# Side-chain replacements in a nanobody against arsenate reductase

The target is arsenate reductase (glutaredoxin) from Fluviicola.

Target sequence: MKTIIYHNNRCSKSREGLCILEDLGADVEIRDYLLVPPTYEELDGLLKLLKAKPLDIIRQKEEIFIEKYAGKTRTRKQWIQAMMKYPILIERPIVVRGDQAIVGRPPILIKELLDKK

Starting nanobody, numbered sequentially rather than by an antibody scheme: QLQLVESGGGLVQAGGSLRLSCTASGRPSILGWFRQGPGKEREFVALIRIGTDSTYYADSVKGRFTISRDNAKNTLYLQMNSLKSEDTAVYYCAASLNLFFEPESIDYWGKGTRVTVSS

Predicted structure:
Amino acid sequence: MKTIIYHNNRCSKSREGLCILEDLGADVEIRDYLLVPPTYEELDGLLKLLKAKPLDIIRQKEEIFIEKYAGKTRTRKQWIQAMMKYPILIERPIVVRGDQAIVGRPPILIKELLDKK
Amino acid sequence: QLQLVESGGGLVQAGGSLRLSCTASGRPSILGWFRQGPGKEREFVALIRIGTDSTYYADSVKGRFTISRDNAKNTLYLQMNSLKSEDTAVYYCAASLNLFFEPESIDYWGKGTRVTVSS
Repeated sequence: MKTIIYHNNRCSKSREGLCILEDLGADVEIRDYLLVPPTYEELDGLLKLLKAKPLDIIRQKEEIFIEKYAGKTRTRKQWIQAMMKYPILIERPIVVRGDQAIVGRPPILIKELLDKK
Repeated sequence: QLQLVESGGGLVQAGGSLRLSCTASGRPSILGWFRQGPGKEREFVALIRIGTDSTYYADSVKGRFTISRDNAKNTLYLQMNSLKSEDTAVYYCAASLNLFFEPESIDYWGKGTRVTVSS
């Protein structure tokens, strides 16, 4: 079964998450979401798998978030569109396996996902 | 505004048990525990995700510690069994308003409660 990791190689926690997957022998596919931004449908599906609101996975300390988005009310659609426009806003790593997903923060949470299937 | 108040720390012999409590007002996405031993950085211990009630543990405590929550009392618990000297630390209740549970991303910290495990 393929395990997808939304990965940024410049992020130490994302690299740690990838190492955990590899050490456990997972069949890993790397999703380079900064190079190829997610579509609306991809993000909407990911949030549903996470059982999460968009703000649950947005890096709210990013300069672009503070400048353009902080302190304003927005719809679910508008938050998803913000992540499409500025993929750096998406917290990483996020791991998807089958019909389940987890935010790997802390990265040890990734082990729990693999123990389930 | 979210306020966290810990209690239940103390001195305990190795092999013993202790239960920490944390009263948590408000509606966080994650409640959990960190600890800081002498000369060490704060480290993750356990968390519970509010809404799904999923629980997660650091490897060093898995099987010995149990996190739970009493929704009626807005109280988070950490049951610590089979305590070892390396469990000696200040234990901090913590809350996150999102799905990130690392020291740099914590929105609210408790003041900490000291646990000392003697041999």

Nothing here is measured: all structures and effects on binding are computed predictions.

## Arg49→Ser

The binder's Arg49 hydrogen-bonds to the backbone of target Leu50 and Lys51. Does serine here make the binder less sticky?

Yes, it is predicted to be far less sticky. No reliable pose emerges, but serine is probably too short to reach that backbone.

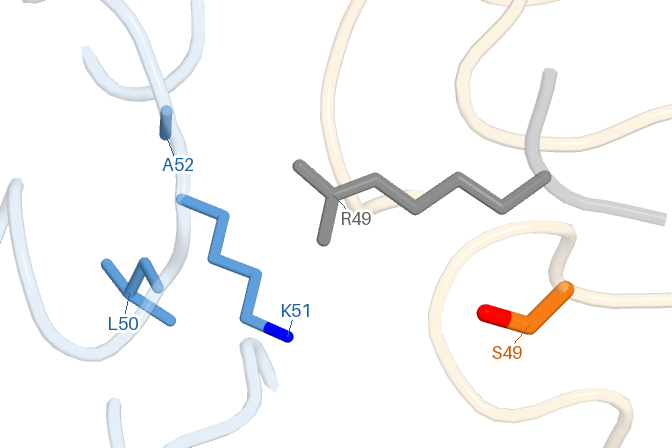
Arg49→Ser, with the old side chain in gray, the new one in orange, and target Leu50, Lys51 and Ala52 in blue. These views use one predicted model apiece and draw its polar contacts as dashes; the text follows the consensus of the predictions, so the two can differ.

## Arg49→Trp

Tryptophan puts a bulky ring in place of the same backbone-binding arginine. How should this design rank against the running best?

Far below it in predicted binding. Trp49 finds no stable contact with the target, suggesting that size cannot substitute for arginine's flexible reach and hydrogen-bonding tip.

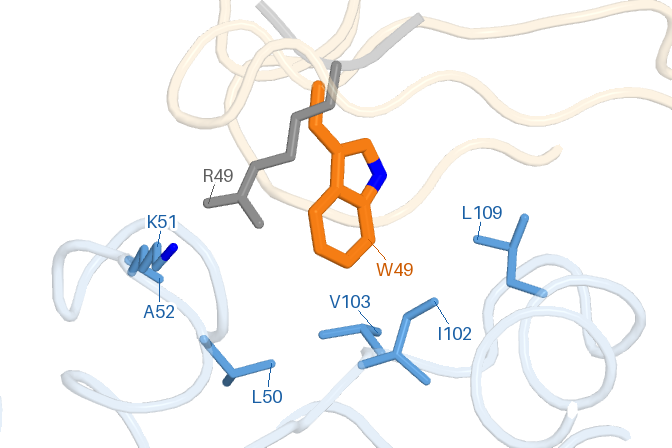
Arg49→Trp near target Leu50, Lys51, Ile102 and Leu109.

## Asn98→Thr

The binder's Asn98 rests against target Asp56. Is threonine here good or bad for binding?

Good, by prediction, and this design becomes the running best. Thr98 also rests against Asp56, so the contacts do not explain the gain. Its branched side chain may help steady the binder's loop.

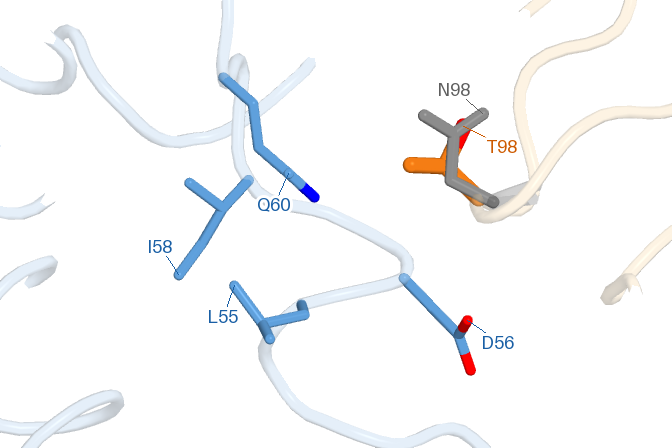
Asn98→Thr beside target Asp56, Ile58 and Gln60.

## Thr52→Ile + Glu102→Arg

The binder's Thr52 grazes target Lys51. Its Glu102 lies against target Lys13, Arg105 and Pro106, forming salt bridges with the lysine and arginine. What do these replacements do to binding strength?

Predicted strength falls sharply, and the complex cannot be placed with confidence. Arginine beside positive target residues could be repelled, though neither replacement is tested alone.

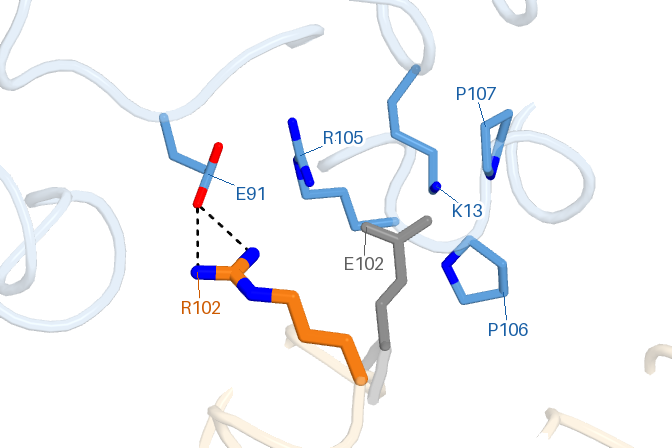
Glu102→Arg with target Lys13, Arg105 and Pro106.

## Ser29→Met

The binder's Ser29 hydrogen-bonds to target Asp56. Is methionine here bad news for binding?

Yes, predicted binding suffers greatly. Met29 touches Asp56 without the hydrogen bond, and binder Glu102 no longer nestles against target Lys13. A small hydroxyl probably suits the aspartate's charged group much better than a long, greasy side chain does.

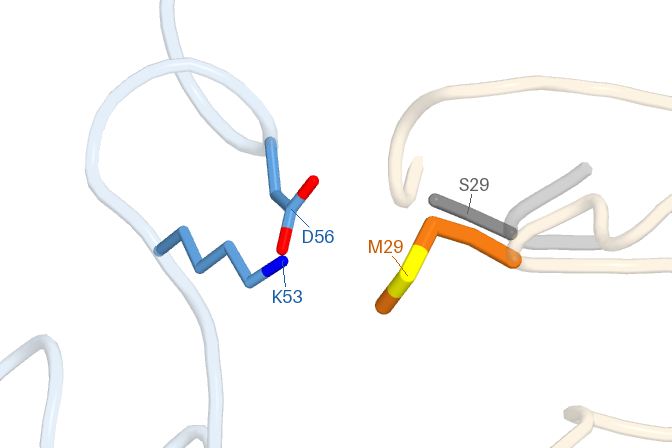
Ser29→Met near target Lys53 and Asp56.

## Tyr56→Val + Leu99→Tyr

The binder's Tyr56 lies against target Ile102, Leu109 and Glu112. Its Leu99 contacts target Asp56 and Val103 and shares a backbone hydrogen bond with Asp56. True or false: these replacements weaken the binder?

True, it is predicted to be much weaker, with no dependable pose. Valine may leave a gap, tyrosine may crowd the leucine's site, or both.

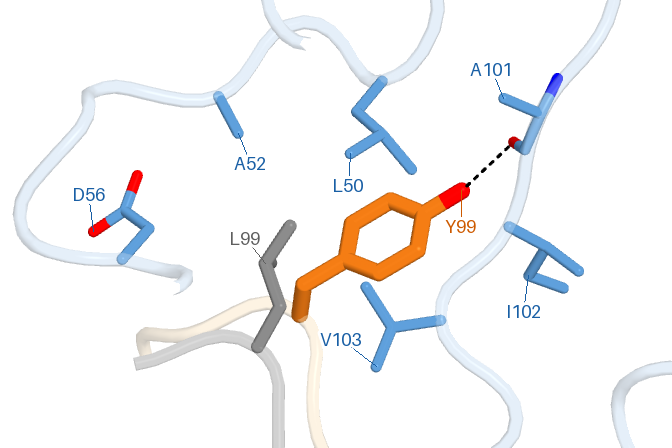
Leu99→Tyr among target Leu50, Asp56 and Val103.

## Arg49→Tyr

Tyrosine replaces the binder arginine that bonds to the backbone of target Leu50 and Lys51. Does the binder become less sticky?

Yes, less sticky in the prediction. Tyr49 leans on target Ile102, which apparently does not repay the lost hydrogen bonds. Elsewhere, binder Tyr56 gains contact with target Lys116, and binder Asp59 comes close to the similarly charged target Glu112.

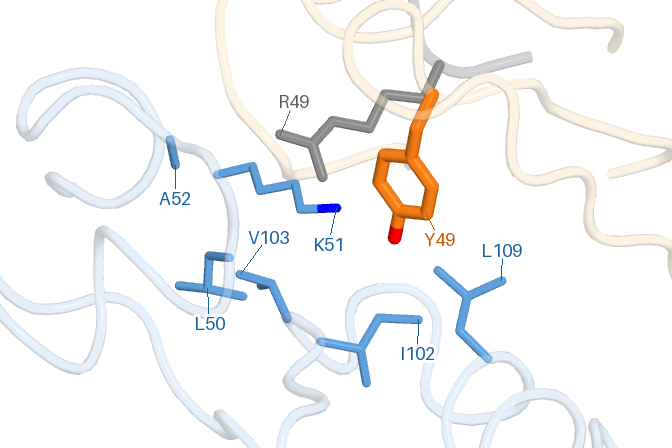
Arg49→Tyr with target Leu50, Lys51 and Ile102.

## Thr55→Met + Phe100→Gln

The binder's Thr55 has no consistent target contact, while its Phe100 touches target Asp56, Ile57, Ile58, Glu91 and Val103. Where should this design rank against the running best?

Above it in predicted binding, so both replacements are carried forward with Thr98. Gln100 hydrogen-bonds to target Glu91 and sits against both it and Arg105, while binder Thr52 settles against target Lys51. Met55 still lacks a steady partner. A polar amide beside charged residues is a plausible source of the gain, but the pairing leaves the credit unassigned.

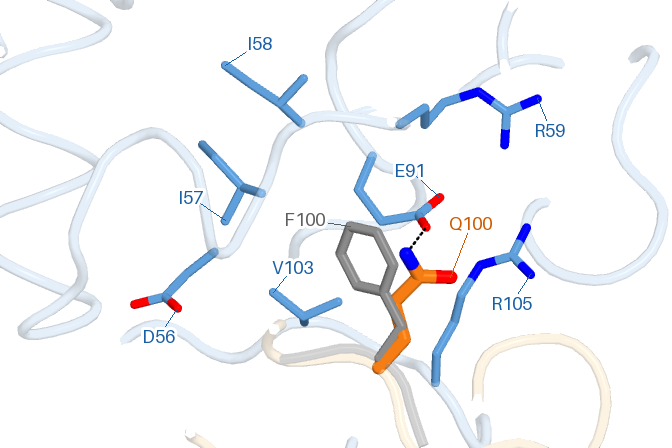
Phe100→Gln among target Asp56, Ile57, Glu91, Val103 and Arg105.

## Tyr56→His + Glu102→Arg

The binder's Tyr56 contacts target Ile102, Leu109 and Glu112, and its Glu102 forms salt bridges with target Lys13 and Arg105 while touching Pro106. Is this pair good or bad for binding?

Very bad, according to the prediction, which gives no trustworthy pose. Arg102 again accompanies a large loss, consistent with charge repulsion, although the smaller, more polar His56 could also contribute.

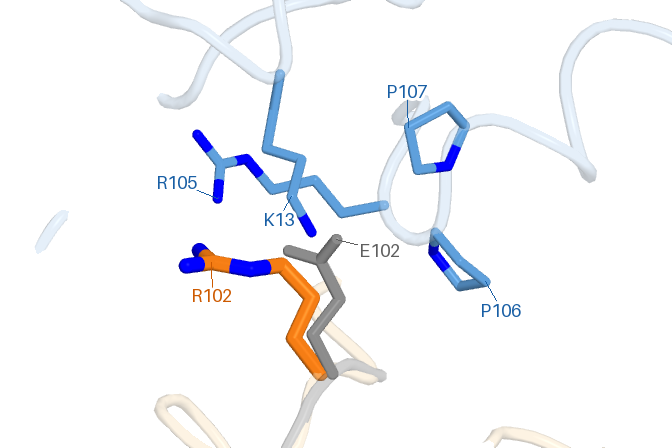
Glu102→Arg laid onto the earlier design's pose, near target Lys13, Arg105 and Pro106.

## Arg49→Ile

Isoleucine puts a branched hydrocarbon where binder Arg49 bonds to the backbone of target Leu50 and Lys51. What is the impact on binding strength?

Predicted strength decreases. Ile49 only brushes target Ile102. Binder Lys62 gains a salt bridge with target Asp115, while binder Glu102 loses its close fit against target Lys13. The missing backbone hydrogen bonds are again the likely cost.

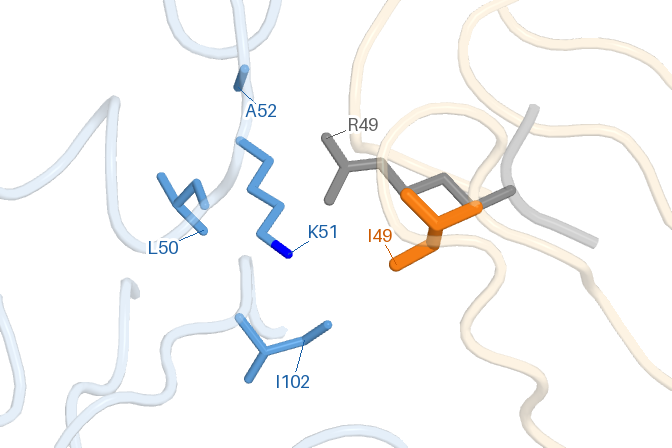
Arg49→Ile near target Leu50, Lys51 and Ile102.

## Gln100→Asn

The binder's Gln100 hydrogen-bonds to target Glu91 and also touches Arg105. Is shortening it by one carbon bad news for binding?

No, it is good news: predicted binding rises, and Asn100 joins the running best. It keeps the same contacts, while binder Glu102 loses its salt bridge with target Arg105. The contacts therefore do not explain the gain, though a shorter amide may be easier to hold in place.

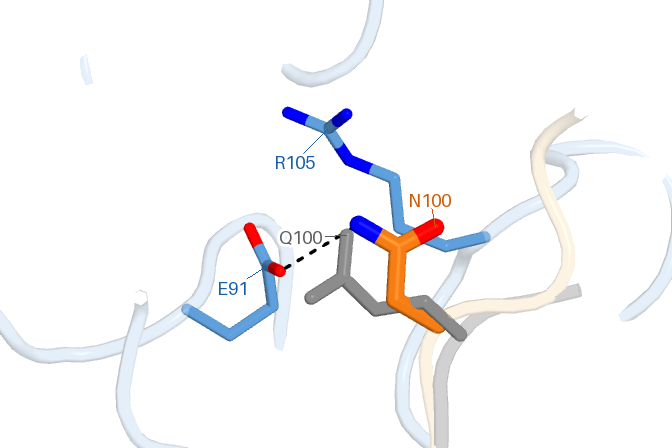
Gln100→Asn beside target Glu91 and Arg105.

## Asp53→Gly

The binder's Asp53 makes no lasting contact with the target. True or false: glycine here makes a weaker binder?

False; predicted binding barely shifts, and the running best keeps Asp53. Gly53 has no steady partner either, so this side chain seems to matter little to the interface.

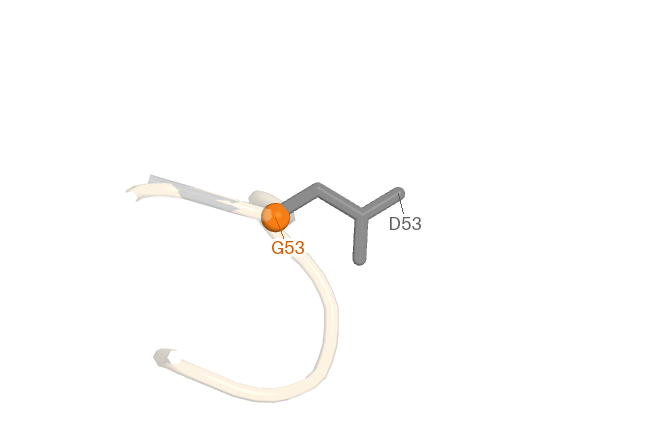
Asp53→Gly, with no target residue close enough to be drawn.

## Arg49→Ile + Thr98→Asn

The binder's Arg49 bonds to the backbone of target Leu50 and Lys51, and its Thr98 rests against target Asp56. With both replaced, is the binder less sticky?

Yes, it is expected to be less sticky. Ile49 holds no stable contact, while Asn98 touches Asp56 and adds a hydrogen bond to the backbone of target Ile58. Each residue is the poorer option in an earlier single comparison, so both may contribute despite the added bond.

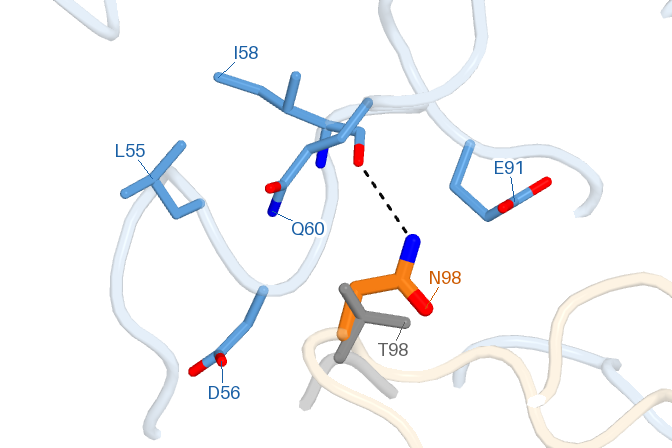
Thr98→Asn with target Asp56, Ile58 and Gln60.

## Leu99→Val

The binder's Leu99 fits against target Asp56 and Val103, bonding backbone to backbone with Asp56. How should the valine design rank against the running best?

Below it in predicted binding. Val99 keeps the same partners and the hydrogen bond, so no lost contact accounts for the drop. The shorter side chain may fill the space less snugly.

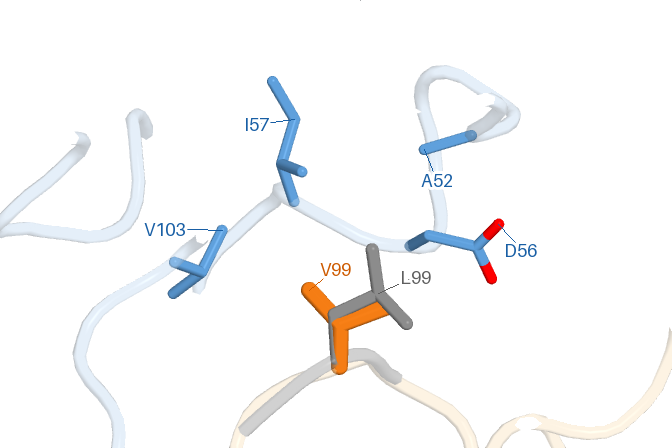
Leu99→Val among target Ala52, Asp56, Ile57 and Val103.

## Glu102→Leu

The binder's Glu102 lies against target Lys13, Arg105 and Pro106, now with a salt bridge only to Lys13. Is uncharged leucine good or bad for binding?

Neither: predicted binding is about the same, and Glu102 stays. Leu102 touches the same residues without the salt bridge, and binder Ser29 gains a hydrogen bond to target Lys53. Negative charge thus appears dispensable here when the fit is preserved.

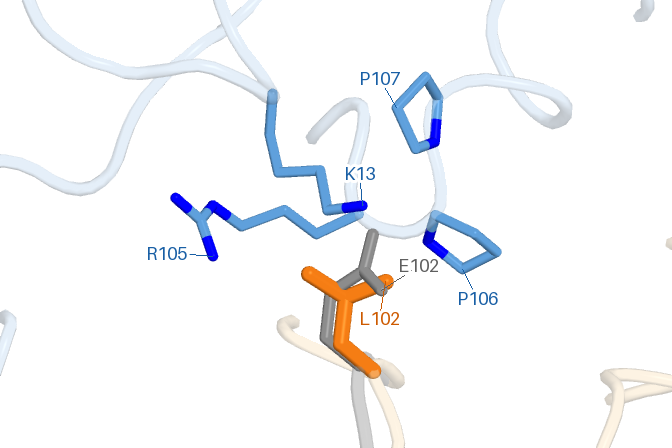
Glu102→Leu beside target Lys13, Arg105 and Pro106.

## Glu102→Gln + Glu104→Tyr

The binder's Glu102 pairs with target Lys13 and touches Arg105 and Pro106, while the backbone of its Glu104 hydrogen-bonds to target Lys61. How do these replacements affect binding strength?

Predicted strength decreases, and the binder adopts a different pose. Gln102 touches target Val103 and bonds to the backbone of Arg105. Tyr104 bonds to the backbone of target Leu50 and lies against Ala52 and Asp56. This arrangement is presumably a poorer fit, but either replacement could drive the shift.

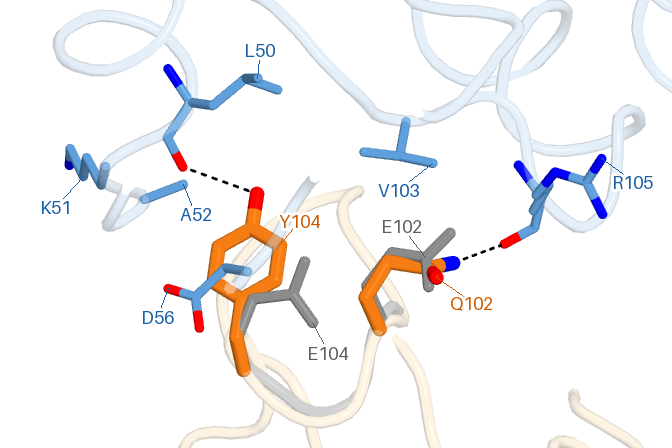
Glu102→Gln + Glu104→Tyr, with the old binder laid onto the new pose, near target Leu50, Ala52, Asp56, Val103 and Arg105.

## What this target wants from a binder

The best design overall carries Thr55→Met + Asn98→Thr + Phe100→Asn. It is predicted to bind far better than the starting nanobody, with a confidently modelled interface.

Final sequence: QLQLVESGGGLVQAGGSLRLSCTASGRPSILGWFRQGPGKEREFVALIRIGTDSMYYADSVKGRFTISRDNAKNTLYLQMNSLKSEDTAVYYCAASLTLNFEPESIDYWGKGTRVTVSS

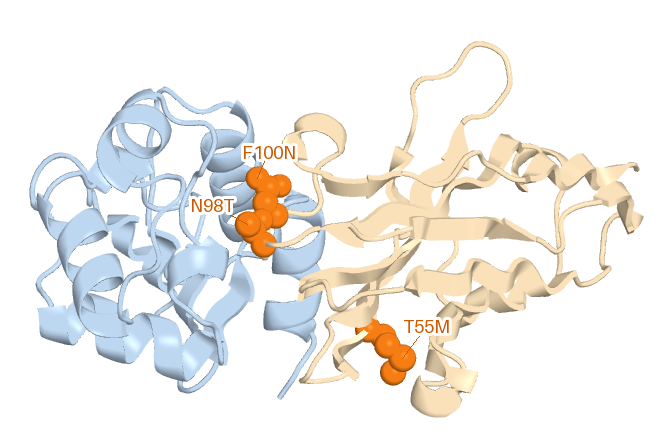
The whole final complex, with the target in pale blue, the binder in pale orange, and binder Met55, Thr98 and Asn100 as orange spheres.

The predictions favor a binder loop that runs closely along the target, with Leu99 and Phe101 bonding backbone to backbone with target Asp56 and Arg105, respectively. In that loop they prefer threonine to asparagine at 98, leucine to valine at 99, and a short amide at 100 facing target Glu91. Binder position 102 accepts glutamate or leucine against target Lys13, Arg105 and Pro106.

Outside the loop, they favor specific hydrogen-bond donors: binder Ser29 for target Asp56, and binder Arg49 for the backbone of target Leu50 and Lys51. Binder Phe44, Leu47 and Tyr56 cover a largely hydrophobic patch around target Leu109. Binder Asp59 forms a salt bridge with target Lys111, as binder Lys62 does with target Glu112 and Asp115. These hydrophobic and charged contacts are not tested individually.

The predictions argue against replacing the binder's Arg49, putting methionine at 29 or shortening Leu99. With less certainty, because the evidence comes from paired replacements, they also discourage a positive charge at 102, a smaller side chain at 56 and tyrosine at 104.